Edits to a minibinder against a Serratia plymuthica virulence factor

The target is a virulence factor from Serratia plymuthica, or possibly one domain of it.

Target sequence: MQLDYELKKDKRKILYEKGEELIYLYIKWAKYVSMFQTQNIQLLKGDLTESVALKVRSETSENIDHDRVLALIHAYFPEIKVQFDVADKYRSEAVMAYFAFKAGSKSKSDTLDAIHENADLFDREVKVFNEKLSEILKVNN

Starting binder sequence: DLEELEALIRELRYYIGEARYREENSKDPDDRRIYAKIREALQDFLAEFEAEFREEQREEERRR

Backbone model:
């Protein structure tokens, strides 16, 4: 009884700490993804040069720890992996649309539509992820 | 400059991997062709930036 209580208390503390870290890192990753897709739209419209886009990406990517996000999910919150993968798929769809345009396989209009649609879906899935992680932390309280 | 080129090269390699995966795993032959074109275009971009990185390295070495 006493040992079981102490183990549960320690597990709850660890989960809160890892959950706060995961939320923090995930939000940073999501902001970088959103900026990236916005820049691709601007590049397509001619409102941004590649050199300026690269500089901003280099400066912003220093704060992104994608491997740590995955490690936290795998080790402590495996039930939220589905939500992460759905968001990451929308990111990938938008990126592939941009490079399909660059390769001559997609029109500018179709590319803009694809990036906008997948960026909107990404932003909605980020909210789903954050809500579900908050619920997980609340239940284990 | 070198740091910016390294970051771009890393991103291009990641996107090449994503395009190759879709090329290999798409059931529709038209989709496989599209992703092969994307992969090839990305590989061409990568080669250009790798060459630019090596030239920039040589420039910095000459200044020392």
């Amino acid at each position: 009884m006493q040992l079981d209580y102490e183990l549960k208390k320690d597990k709850r503390k660890i989960l809160y700490e890892k959950g706060e870290e995961l939320i923090y890192l995930y939000i940073k990753w999501a902001k970088y993804v959103s900026m990236f897709q916005t820049q691709n739209i601007q590049l397509l419209k001619g409102d941004l040069t590649e050199s300026v886009a690269l500089k901003v990406r280099s400066e912003t990517s220093e704060n992104i720890d994608h491997d740590r996000v995955l490690a936290l999910i795998h080790a402590y919150f495996p039930e939220i992996k589905v939500q992460f993968d759905v968001a990451d798929k929308y990111r990938s769809e938008a990126v592939m649309a941009y490079f399909a345009f660059k390769a001559g396989s997609k029109s500018k209009s179709d590319t803009l539509d694809a990036i906008h649609e997948n960026a909107d879906l990404f932003d909605r899935e980020v909210k789903v992820f954050n809500e579900k992680l908050s619920e997980i932390l609340k239940v284990n309280n | 400059d070198l740091e910016e080129l390294e970051a771009l090269i890393r991103e291009l390699r990641y996107y090449i991997g994503e395009a190759r995966y879709r090329e290999e795993n798409s059931k529709d032959p038209d989709d496989r062709r599209i992703y092969a074109k994307i992969r090839e275009a990305l590989q061409d971009f990568l080669a250009e930036f790798e060459a630019e990185f090596r030239e920039e390295q040589r420039e910095e070495e000459r200044r020392r």

All structures and binding effects described here came from computation, not from measurement.

1. K37D reversed a charge on the binder's second helix, where Lys37 only grazed the target's Ala103 and loop residue Ser105. For binding to the target, the edit was predicted to be beneficial, and it was kept. Asp37 lay just as lightly against those residues, while the binder's Tyr14 gained a hydrogen bond to target Arg91. The local contacts did not explain the gain.

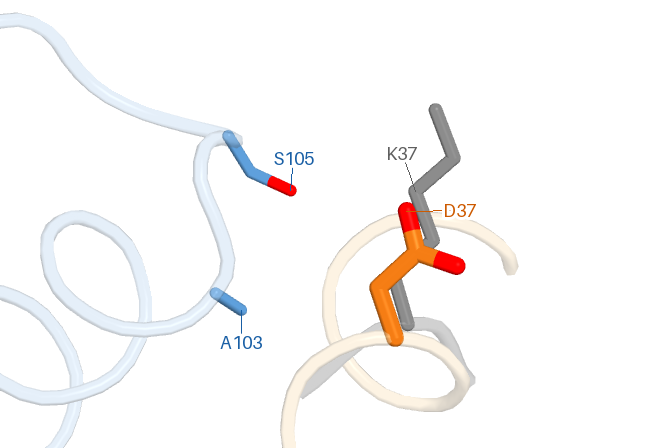
K37D near target Ala103 and Ser105, with the old side chain gray, the new one orange and the target's residues blue. The close-ups each come from a single predicted structure, whose polar contacts are dashed; the text counts only contacts that most of the models share.

2. R22F replaced an arginine on the first helix that hydrogen-bonded to the target's Ser92, formed a salt bridge with Glu93 and rested on Met96. This variant was predicted to bind far less strongly than the best design so far. No reliable bound structure emerged. Phenylalanine can neither donate a hydrogen bond nor pair with a carboxylate, so it probably suited this polar patch poorly.

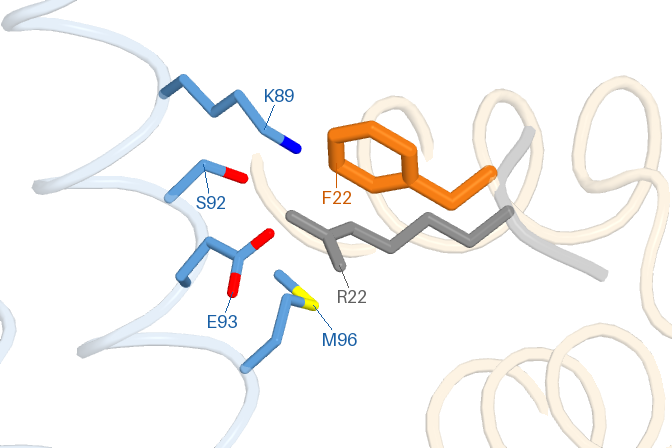
R22F with target Lys89, Ser92, Glu93 and Met96.

3. E4A, Y14F and R22A were made together on the first helix. Glu4 had brushed the target's Leu54, Lys55 and Ser58, Tyr14 had bonded to Arg91, and Arg22 had engaged Ser92, Glu93 and Met96. Predicted affinity following these edits turned out lower. The binder's placement was uncertain. Losing the charge at position 22 may have mattered again, but no single edit could be blamed.

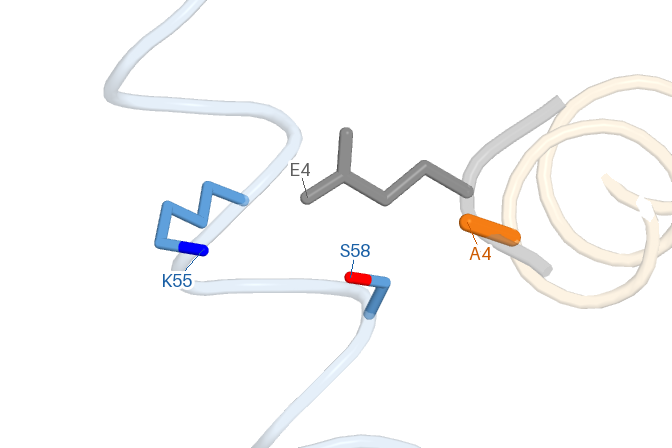
E4A with target Lys55 and Ser58, the variant overlaid on the earlier design's pose.

4. The next variant combined Y15L, A19K and L42M. The binder's Tyr15 had lain against target Phe36, Val95 and Phe99, Ala19 had just reached Met96, and Leu42 had met Phe99. What the variant did to predicted binding was reduce it sharply. It could not be positioned with confidence. Reshaping two hydrophobic side chains while adding a charge nearby may have disrupted this nonpolar patch.

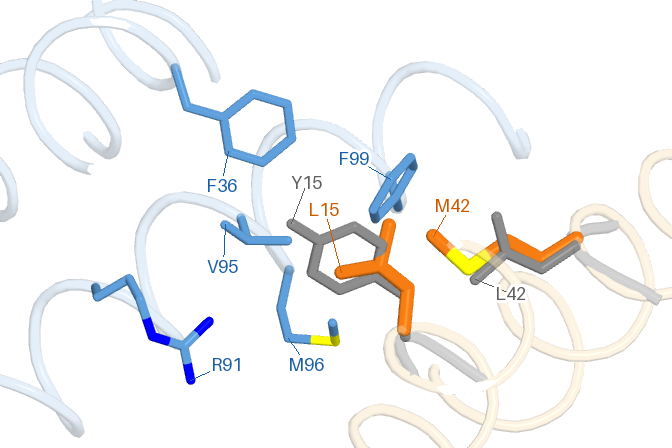
Y15L and L42M with target Phe36, Arg91, Val95, Met96 and Phe99, the variant overlaid on the earlier design's pose.

5. A19F put an aromatic ring on the first helix, where alanine had made only slight contact with target Met96. Where this edit was made, the binder's computed affinity fell steeply. The model gave no dependable complex. Light contact need not mean spare room, and the ring may have crowded the target or the binder's own neighboring helix.

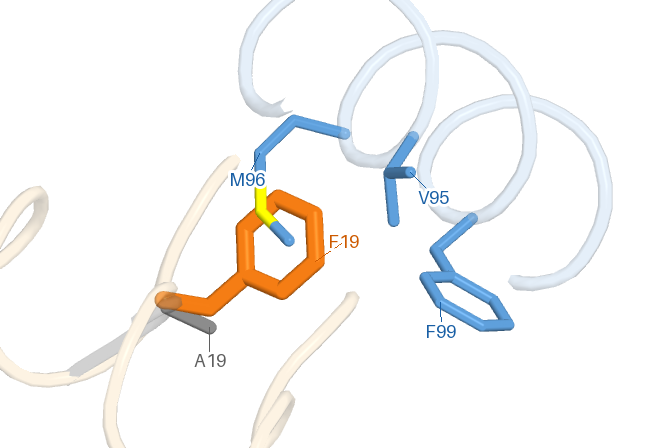
A19F with target Val95, Met96 and Phe99, the variant overlaid on the earlier design's pose.

6. E11M, I38T and L42S came as a set. The binder's Glu11 had a hydrogen bond to target Tyr32 and a salt bridge with Arg57, Ile38 sat on Phe99 and Ala100, and Leu42 also touched Phe99. Predicted binding with these edits worsened greatly. The bound arrangement was left unresolved. The set removed a charged partner for Arg57 and brought hydroxyl groups to a hydrophobic surface, either of which could have been costly.

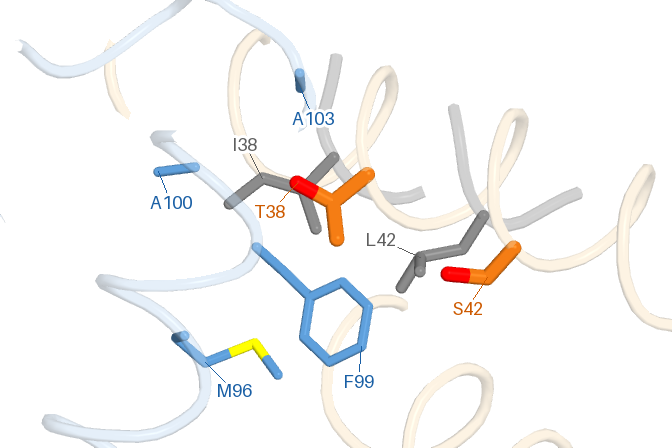
I38T and L42S with target Met96, Phe99, Ala100 and Ala103.

7. I38L exchanged the second-helix isoleucine lying on the target's Phe99 and Ala100 for its isomer. For binding, the edit was predicted to be strongly detrimental. No trustworthy pose was found. Leucine is similarly hydrophobic but branches one carbon farther from the backbone, which suggested that shape mattered at this position.

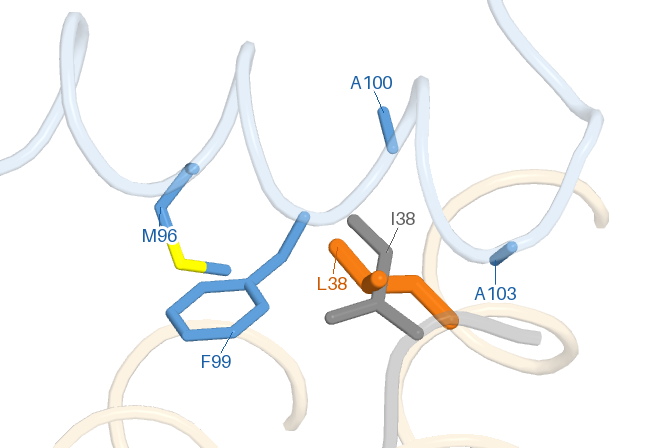
I38L with target Met96, Phe99, Ala100 and Ala103.

8. Y35F removed the hydroxyl from a second-helix tyrosine that leaned on target Met96. In the prediction, the variant seemed to bind about as strongly as the best design so far, and it was not adopted. Phe35 still met Met96, which gained contact with the binder's Glu18 and lost it with Arg22. The ring apparently sufficed without its hydroxyl.

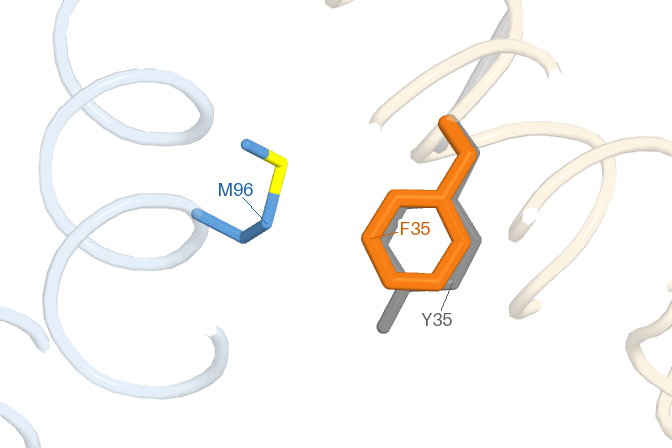
Y35F with target Met96.

9. I38V shortened the binder side chain on target Phe99 and Ala100 by one carbon. Computed affinity following the edit turned out much higher, and Val38 was carried forward. It kept both contacts. On the first helix, Glu4 now reached target Glu59, Leu8 reached Arg57 and Glu11 lay against Tyr32, although Tyr14 lost its bond to Arg91. Valine retains isoleucine's branch next to the backbone with less bulk, which may have let the helices seat better. A tight, nonpolar site would also fit the results with leucine and threonine.

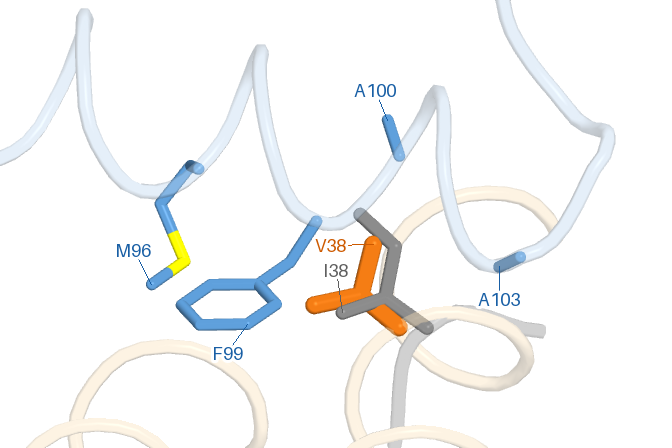
I38V with target Met96, Phe99, Ala100 and Ala103.

10. Y15F took the hydroxyl off the first-helix ring that contacted the target's Phe36, Val95 and Phe99. Its predicted effect on binding was to improve it, and the edit joined K37D and I38V. Phe15 kept the same partners, while the binder's Glu4 and Leu8 gave up their new contacts with target Glu59 and Arg57. Burying a hydroxyl without a hydrogen-bond partner costs energy, so a plain ring probably suited these nonpolar neighbors better.

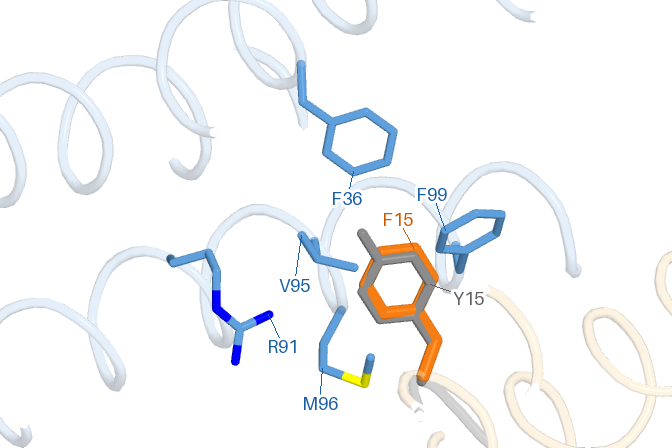
Y15F with target Phe36, Arg91, Val95, Met96 and Phe99.

11. E11A truncated the binder glutamate that lay against target Tyr32, hydrogen-bonded to it and paired with Arg57. With this edit, modelled affinity slipped. Ala11 made no lasting contact, and the binder's Leu8 and Phe45 parted from target Ser58 and Phe99, respectively. The carboxylate had probably helped anchor the first helix.

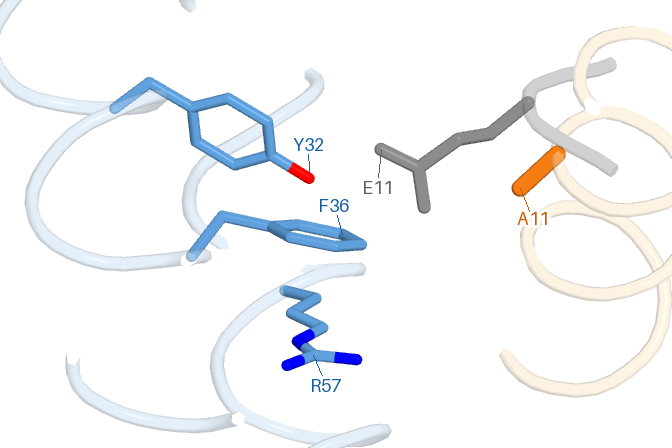
E11A with target Tyr32, Phe36 and Arg57.

12. A7Y, E11F and A41Q enlarged three binder side chains. Ala7 had skimmed target Ser61 and Glu62, Glu11 had engaged Tyr32 and Arg57, and Ala41 had rested on Ala103. Predicted binding with the three edits worsened greatly. Yet Tyr7 hydrogen-bonded to target Tyr32 and lay along Leu54, Arg57, Ser58 and Ser61, Phe11 met Phe36 and Phe99, and Gln41 bonded to the backbone of Lys102 and Ala103. These additions may not have repaid the loss of Glu11's polar interactions, or the extra bulk may have strained the fit.

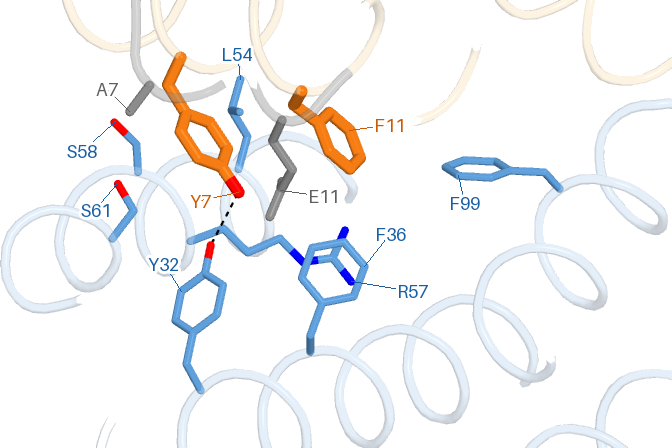
A7Y and E11F with target Tyr32, Phe36, Leu54, Arg57, Ser58, Ser61 and Phe99.

13. E4M, F15E and E18D all altered the first helix. Glu4 had touched target Ser58 near the like charges of Glu59 and Glu62, and Phe15 had met Phe36, Val95 and Phe99. Glu18, close to the acidic Asp88, had paired with Arg91, bonded to Ser92 and touched Met96. The combination was predicted to be highly detrimental to binding. Met4 reached target Glu59 and Ser61, and Asp18 kept the polar contacts but lost Met96. Glu15 paired with Arg91 and retained Val95, but left both phenylalanines. Trading that aromatic packing for a charge was a plausible cause, though it was not tested alone.

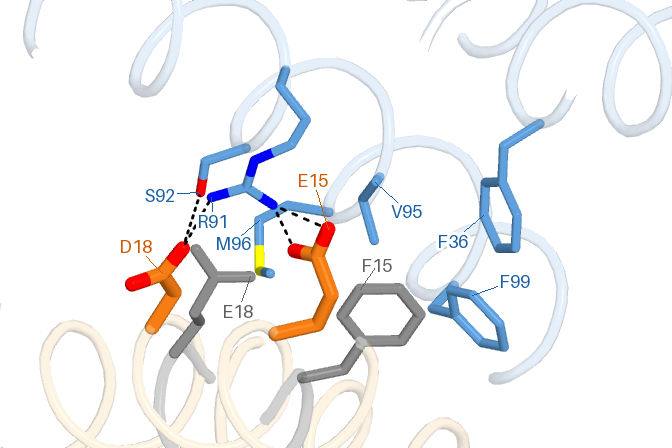
F15E and E18D with target Phe36, Arg91, Ser92, Val95, Met96 and Phe99.

14. L42V shortened the second-helix leucine resting on target Phe99. The variant appeared, by computation, to bind much less strongly than the best design so far. Val42 still touched Phe99, but contacts shifted along the first helix, where Glu4 and Ala7 engaged target Ser61 and Glu11 lost its bond to Tyr32. Leucine's reach and shape may have kept the binder aligned, which would also fit the variants carrying methionine or serine here.

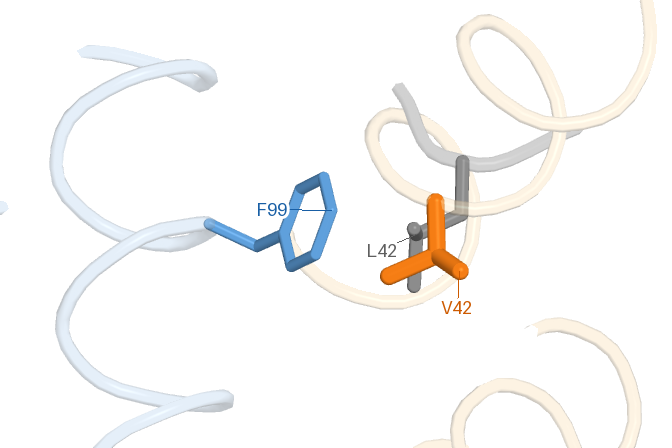
L42V with target Phe99.

15. A19S added a hydroxyl to the binder alanine at the edge of target Met96. Predicted affinity following the edit turned out far lower. Ser19 touched Met96 just as lightly, while the binder's Phe15 gained contact with Met96 and Phe45 lost target Lys102. These small shifts hardly explained so large a drop. Taken with the phenylalanine and lysine variants, the result suggested a position that needed to be both small and nonpolar.

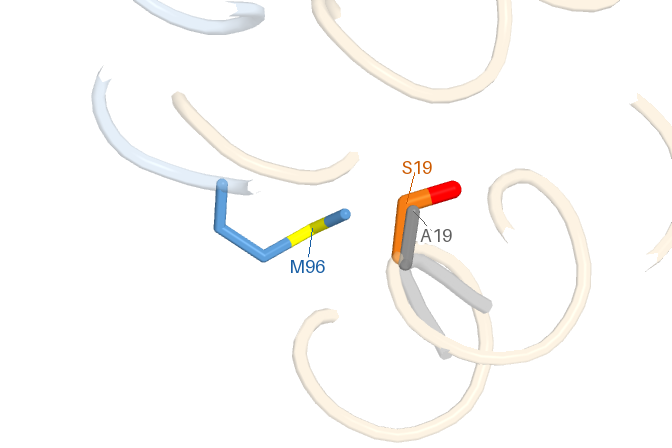
A19S with target Met96.

16. E3N neutralized a glutamate near the start of the binder that lay close to the like charge of target Glu62. What it did to computed binding was reduce it substantially. Asn3 had no stable partner. The binder's Glu11 lost its salt bridge with target Arg57, and Phe15 left Phe36 and Phe99 for Arg91. Those losses could account for the decline, but why this distant edit produced them was unclear.

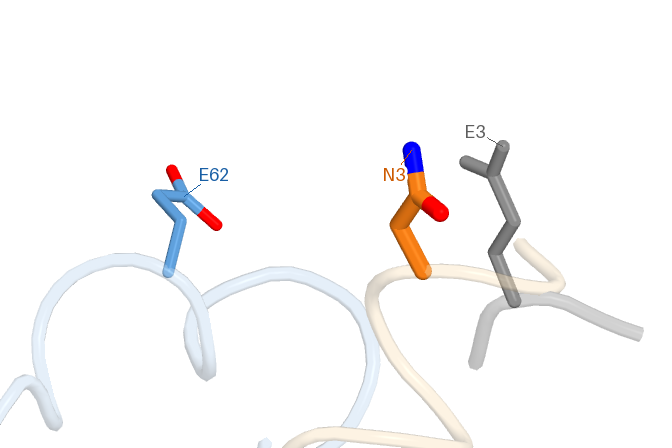
E3N with target Glu62.

17. A7R, F15R and F45W were introduced together. The binder's Ala7 had lightly met target Ser61 and Glu62, Phe15 had contacted Phe36, Val95 and Phe99, and Phe45 had lain on Phe99 and Lys102. Where these edits were made, expected affinity dropped sharply. The prediction settled on no convincing complex. A charge at position 15 may again have been unwelcome, although the other two edits could have contributed.

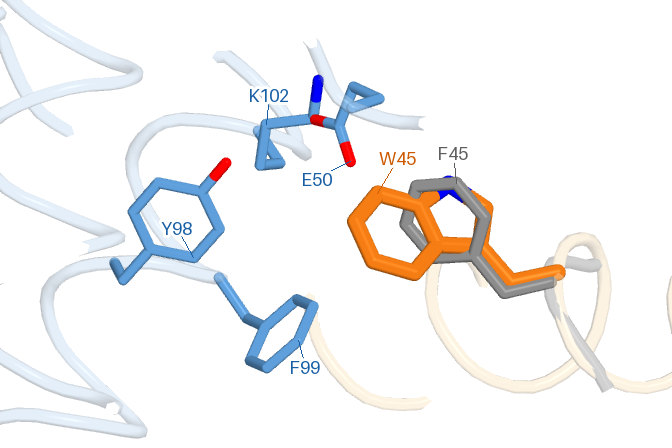
F45W with target Glu50, Tyr98, Phe99 and Lys102, the variant overlaid on the earlier design's pose.

18. A7Y, R22K and F49K spanned both binder helices. Ala7 had grazed target Ser61 and Glu62, Arg22 had engaged Ser92, Glu93 and Met96, and Phe49 had touched Leu54. Predicted binding with these edits improved, and all three were kept. Tyr7 hydrogen-bonded to target Tyr32 and lay against Arg57, Ser58 and Ser61. Lys22 lost the hydrogen bond to Ser92 but still touched it and Met96, and it preserved the salt bridge with Glu93. Lys49 had no persistent target contact. Unlike in variant 12, Tyr7 accompanied an intact Glu11 and may have reinforced that anchor, but no edit could be credited individually.

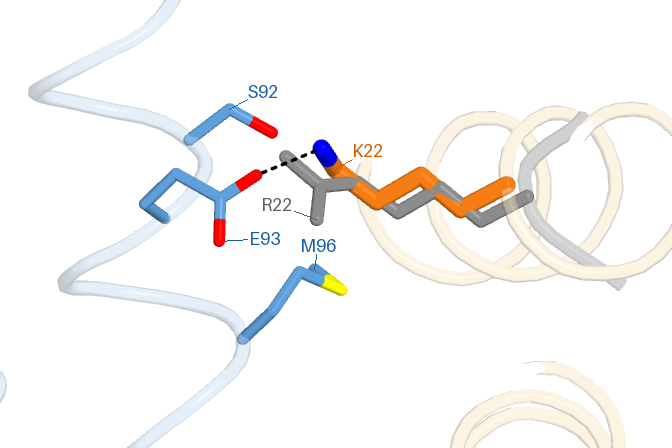
R22K with target Ser92, Glu93 and Met96.

Variant 18 was the best design overall, carrying A7Y, Y15F, R22K, K37D, I38V and F49K. It was predicted to bind far better than the starting design, with a confidently modelled interface in which the binder's Asp37 now hydrogen-bonded to target Ser105.

Final binder sequence: DLEELEYLIRELRYFIGEARYKEENSKDPDDRRIYADVREALQDFLAEKEAEFREEQREEERRR

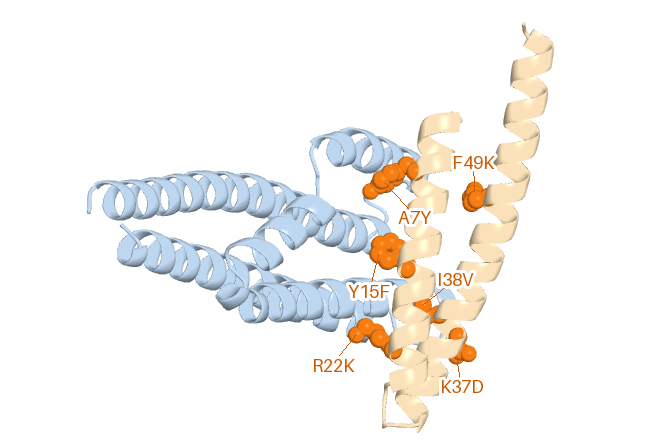
The whole final complex, with the target pale blue, the binder pale orange and the side chains that differ from the start as orange spheres.

Against this target, the predictions favored closely fitted nonpolar side chains on the surface formed by Phe36, Val95, Met96, Phe99 and Ala100. In the binder, that meant phenylalanine at position 15, alanine at 19, valine at 38 and leucine at 42, with either tyrosine or phenylalanine at 35.

Around that core, they favored binder Glu11 facing target Tyr32 and Arg57, a long, positively charged side chain at 22 facing Glu93, and aspartate over lysine at 37 near Ser105. The best design also kept Glu18 against target Arg91 and Ser92 and placed Tyr7 beside Tyr32, though neither was tested alone.

The changes to avoid, by these predictions, were bulk or polarity at binder position 19, leucine at 38, valine at 42, loss of the charge at 11 or 22, and probably any charge at 15. Even replacing Glu3 with asparagine was disfavored, although it removed an apparent repulsion.